Engineer: The target is a phosphate ABC transporter substrate-binding protein from Pseudomonadota, and the site is a largely helical patch with adjoining loops.

Target sequence: MEAQPPNIEHVILLVAHPDVSTSCLNKDTTRAIFAMRQRTWPDGQAVQVFVLPNRNPTHARFVKEQLAAYPHQLQLAWDRIVFSGMGQAPNRVRDLNEMRQRVASTPGAVGYLEREYLDESVQVISME

Starting minibinder, 63 residues: SIRESALEVAEMAAEYIEAGEDDLDEIDWMLESLEFYRGYFGEDDEVYKLIEYYIRELRRIRQ

Analyst: The site comprises target loop residues N54, R55 and Y70 and a helical stretch from P71 to F83, faced by binder helices 1 and 2. All structures and outcomes here are computed predictions, not measurements.

Engineer: What does the first step, binder mutations M12→H and F36→V, do?

Analyst: M12 in helix 1 touches target H72; F36 in helix 2 covers target L76, D79 and R80. Computed binding is about level, so the start remains the running best. H12 leaves H72 and V36 leaves D79, perhaps offset by new contacts elsewhere.

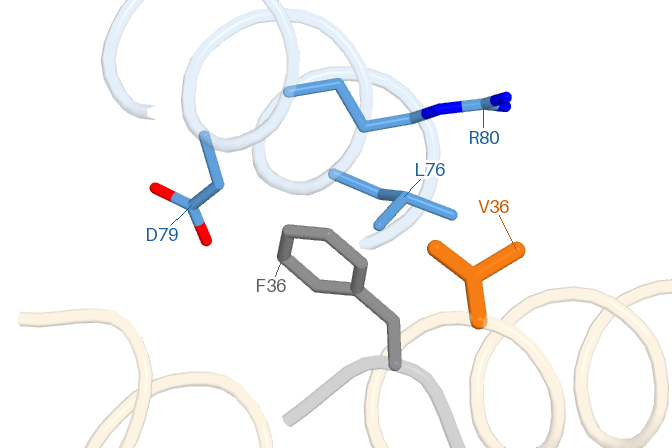
F36→V beside target L76, D79 and R80, with the old side chain gray, the new orange and the target blue. Here and below, any dashes link polar atoms that lie close in one sampled model; some don't hold up in repeat predictions, and the text doesn't count them.

Engineer: And F36→W with Y40→F?

Analyst: F36 covers that same patch, while Y40, also in helix 2, grazes target F83. The pair is predicted to boost binding greatly and becomes the running best. W36 keeps the old contacts, and both new rings rest against F83, probably burying more nonpolar surface. Neither earns the credit alone.

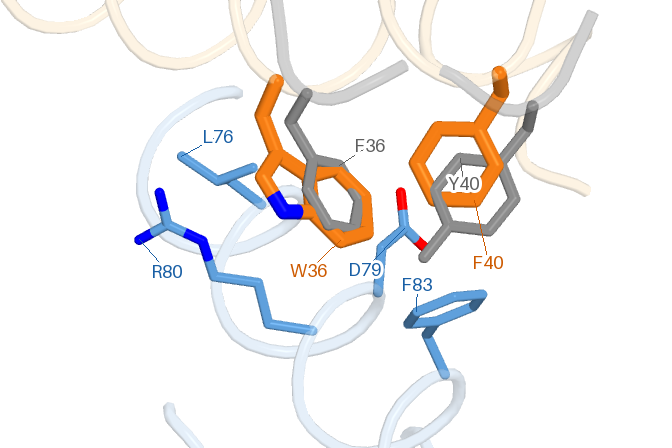
F36→W and Y40→F with target L76, D79, R80 and F83.

Engineer: What about S33→A and K49→E?

Analyst: S33 in helix 2 brushes target H72 and L76; K49 in helix 3 has no lasting contact. Computed binding goes down sharply. A33 brushes only L76, and binder E26 and M30 slip off H72. The hydroxyl may help seat helix 2, though the charge reversal could also matter.

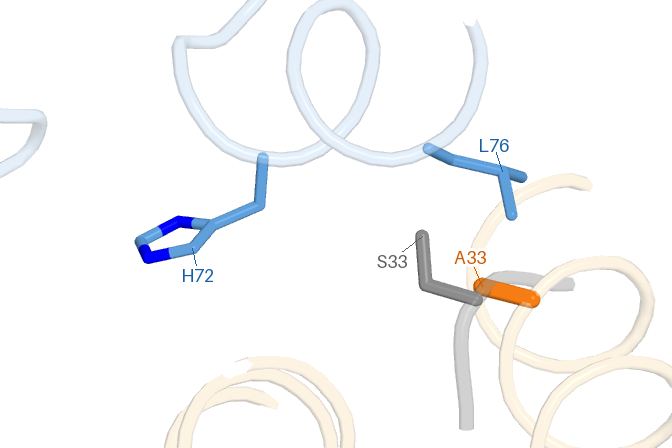
S33→A with target H72 and L76.

Engineer: How do E8→D and Y16→F fare?

Analyst: In helix 1, E8 hydrogen-bonds to target N54, while Y16 has no steady partner. This is a poorer predicted binder. The shorter D8 trades N54 for a salt bridge to target R55, which does not clearly explain the decline.

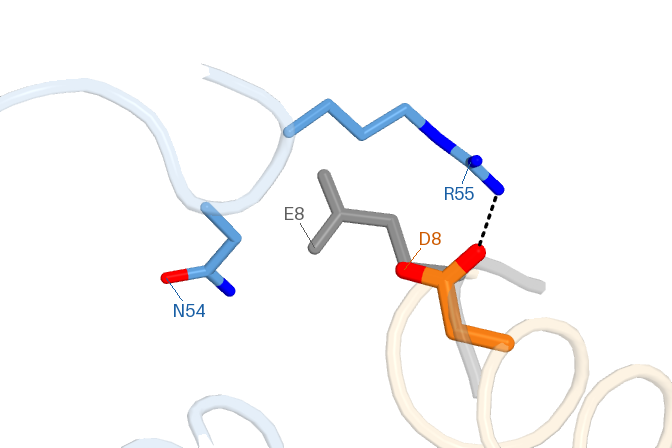
E8→D with target N54 and R55.

Engineer: And D25→E with W36→I?

Analyst: D25 in helix 2 grazes target Y70; W36 spans target L76, D79, R80 and F83. The step is computed to be strongly unfavorable. I36 misses D79 and F83, and binder E26 and M30 leave target H72, suggesting a looser fit along helix 2.

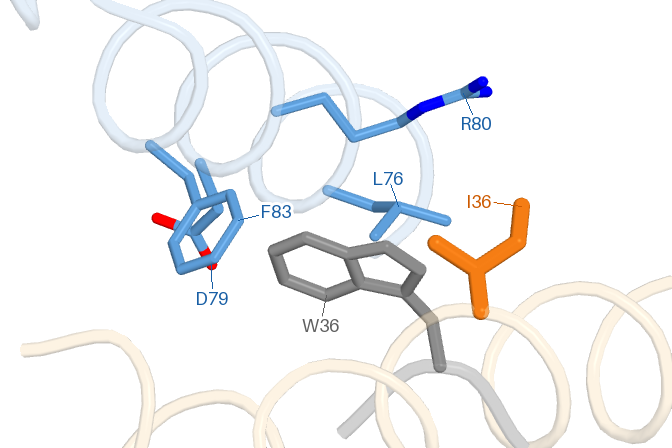
W36→I with target L76, D79, R80 and F83.

Engineer: What follows from L24→V and W29→L?

Analyst: In helix 2, L24 has no lasting target contact, and W29 lies against target Y70 and Q73. Computed binding goes up, making this the running best. L29 keeps both partners, while binder S5 gains a hydrogen bond to target Q75. The smaller leucine may let the helices settle differently, though V24 could contribute indirectly.

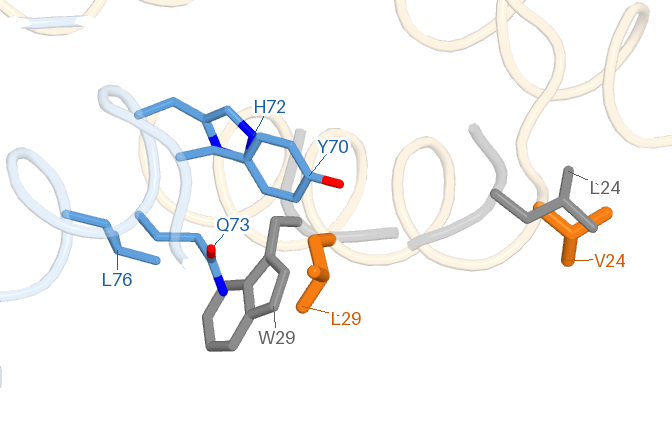
W29→L and L24→V with target Y70, H72, Q73 and L76.

Engineer: What about going back with L29→W and W36→F?

Analyst: L29 meets target Y70 and Q73; W36 here meets target L76, D79 and R80. The result is a far poorer predicted binder. F36 keeps those partners and adds F83, but W29 misses Y70 and binder S5 loses target Q75, so bulk at 29 may be the problem.

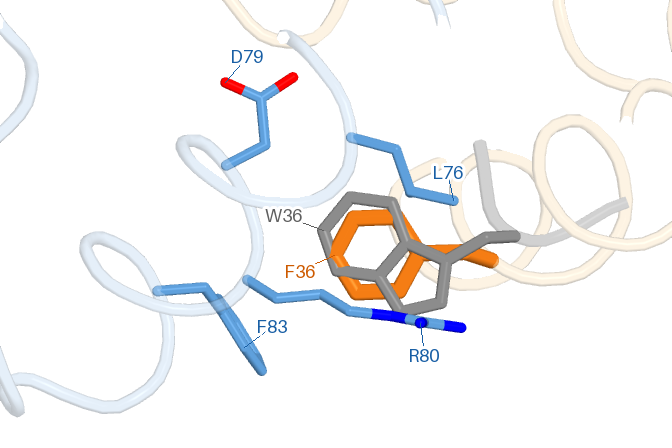
W36→F with target L76, D79, R80 and F83.

Engineer: And E8→D, now with E35→Y?

Analyst: E8 hydrogen-bonds to target N54; E35 in helix 2 has no steady partner. Predicted binding hardly moves, and the running best stands. D8 retains N54 this time and Y35 stays unengaged, which may explain the tolerance.

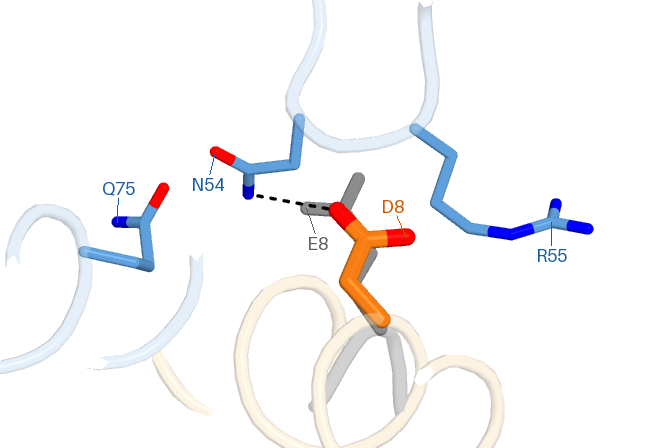
E8→D with target N54, R55 and Q75.

Engineer: How about E8→R and F40→Y?

Analyst: E8 holds target N54, and F40 leans on target F83. Together the mutations are predicted to diminish binding severely. No reliable bound arrangement emerges. Arginine might repel target R55, and the added hydroxyl might suit F83 poorly.

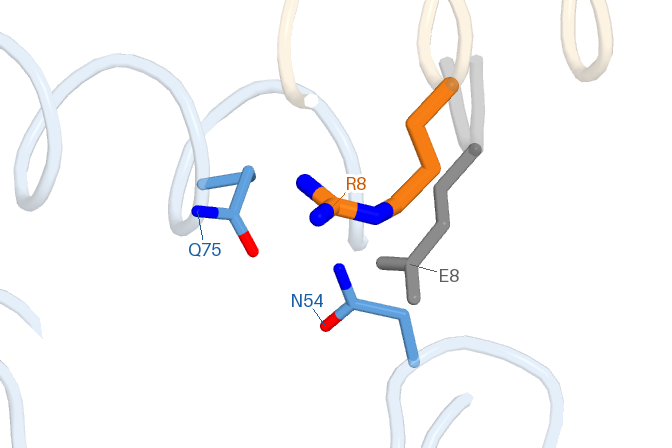
E8→R with target N54 and Q75.

Engineer: What do E26→L and L29→H do?

Analyst: Both original helix 2 residues touch target Y70, and L29 also meets Q73. Computed binding goes down steeply. The binder docks differently, with L26 on target V82 and F83, and H29 against W78, D79 and V82, hydrogen-bonding to D79. The original pair probably helps position the helix.

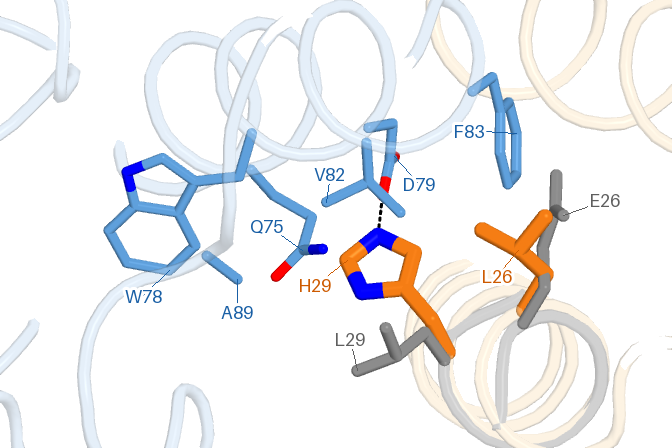
L29→H and E26→L, with the old binder laid onto the new pose, near target W78, D79, V82 and F83.

Engineer: And S5→P with M30→Q?

Analyst: S5 in helix 1 hydrogen-bonds to target Q75 and D79; M30 in helix 2 rests on target H72. This is computed to be highly unfavorable. The new residues touch the same partners, but proline loses the hydrogen bonds and may distort the helix.

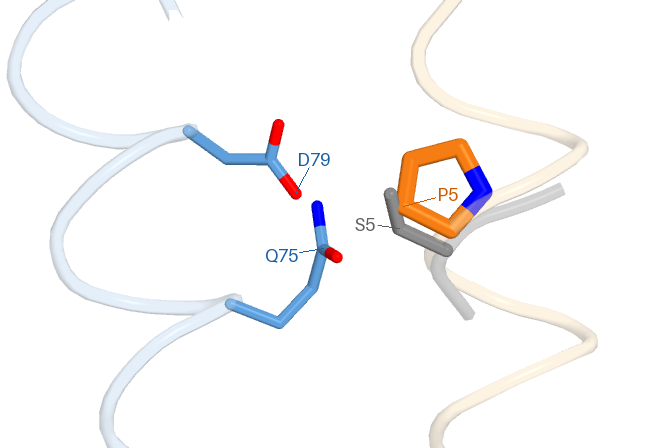
S5→P with target Q75 and D79.

Engineer: What about M12→E and D44→N?

Analyst: M12 now nestles against target N54, P71 and H72; D44, in a loop, has no lasting contact. The variant is a much poorer predicted binder. E12 keeps only H72, plausibly leaving that patch short of nonpolar cover.

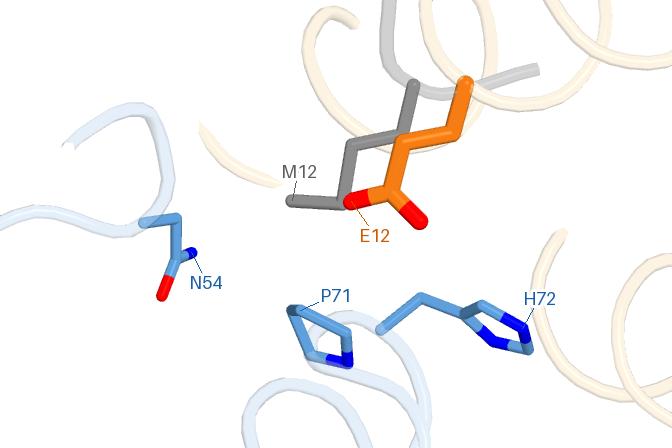
M12→E with target N54, P71 and H72.

Engineer: How do E11→R and F40→D fare?

Analyst: E11 in helix 1 forms a salt bridge with target R55, and F40 touches target F83. Computed binding goes far down, with no dependable placement of the binder. Likely causes are like charges meeting at R55 and a carboxylate facing F83's nonpolar ring.

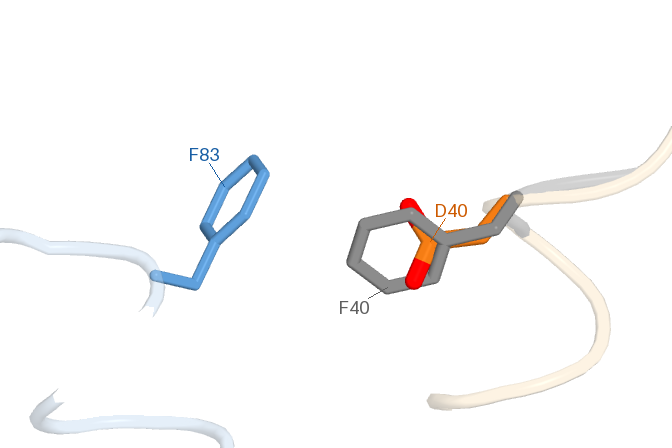
F40→D, laid onto the earlier design's pose, beside target F83.

Engineer: And E15→L with S33→D?

Analyst: E15 in helix 1 pairs with the charge of target R55; S33 now hydrogen-bonds to target H72. The step is predicted to diminish binding greatly. The complex is too uncertain to read contacts from, but leucine cannot form a salt bridge, and aspartate may fit serine's space badly.

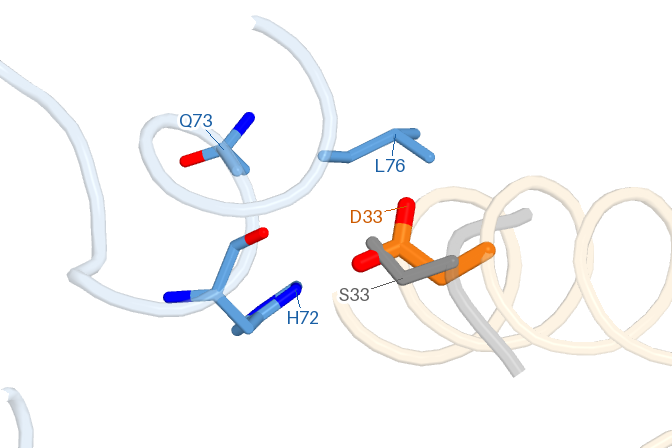
S33→D with target H72, Q73 and L76.

Engineer: What about E8→W with M12→E?

Analyst: E8 hydrogen-bonds to target N54, and M12 covers target N54, P71 and H72. This is a better predicted binder and becomes the running best. W8 spreads across target N54, R55, P71, H72 and Q75, while E12 disengages and binder E15 loses its salt bridge. The broad ring seems to take over methionine's job, which would explain why E12 is now tolerated.

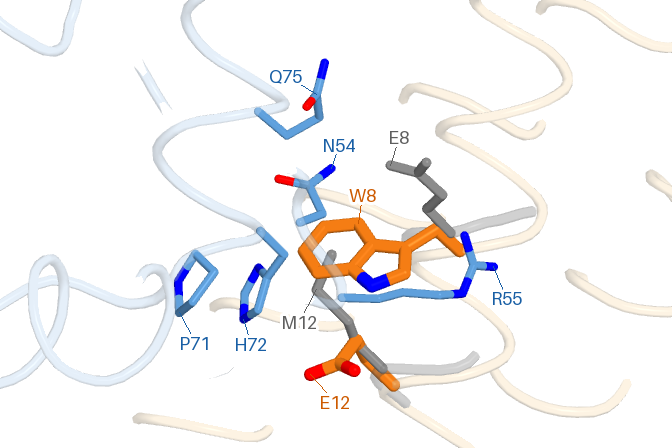
E8→W and M12→E with target N54, R55, P71, H72 and Q75.

Engineer: And L29→I with W36→Q?

Analyst: L29 touches target Y70 and Q73; W36 spans target L76, D79, R80 and F83. Computed binding is essentially unchanged, so neither mutation is kept. I29 retains both partners, and Q36 touches L76 and hydrogen-bonds to R80. That bond, with binder I2 reaching F83, may compensate for the missing ring.

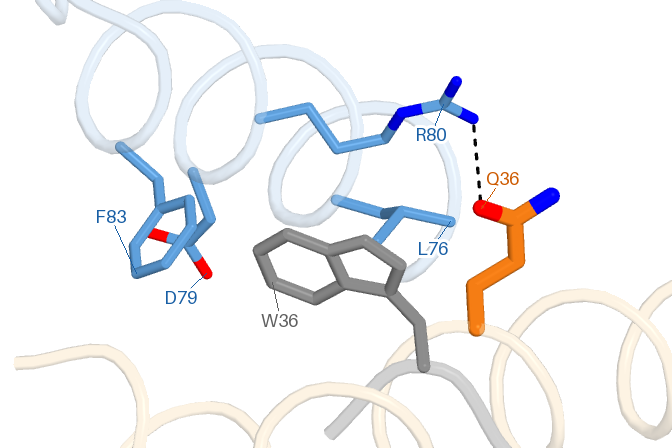
W36→Q with target L76, D79, R80 and F83.

Engineer: Which design is best overall?

Analyst: The one carrying E8→W, M12→E, L24→V, W29→L, F36→W and Y40→F. It is a far better predicted binder than the start, with a confidently modelled interface.

Its sequence: SIRESALWVAEEAAEYIEAGEDDVDEIDLMLESLEWYRGFFGEDDEVYKLIEYYIRELRRIRQ

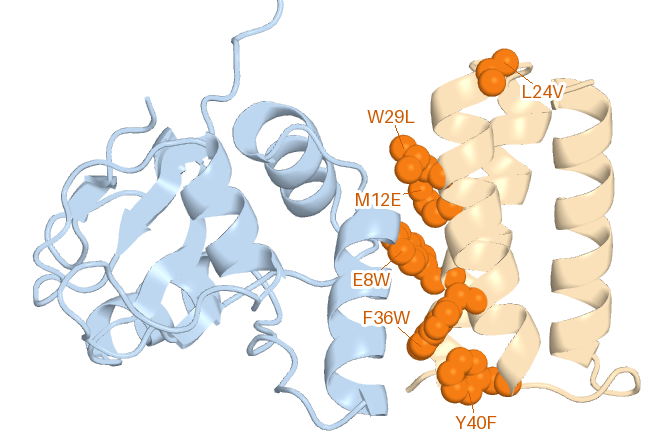
The final complex, with the target pale blue, the binder pale orange and side chains changed from the start as orange spheres.

Engineer: So what does this target want from a binder?

Analyst: The predictions favor nonpolar cover at both ends of the site: binder W8, or otherwise M12, over target P71 and H72, and binder F40 against target F83. Between them, they favor a medium aliphatic residue at binder position 29 and tryptophan at 36, although glutamine there is tolerated alongside I29.

Polar contacts complete the modelled interface: binder S5 with target Q75 and D79, and, in the same binder-to-target order, E11 with R55, E26 with Y70, E32 with R80, S33 with H72 and Y37 with D79.

Because the mutations come in pairs, individual blame is uncertain. Still, the predictions argue against positive charge near target R55 and, on the binder, proline at 5, tryptophan or histidine at 29, replacing S33, polar groups at 40, and glutamate at 12 without a ring to cover the vacated patch.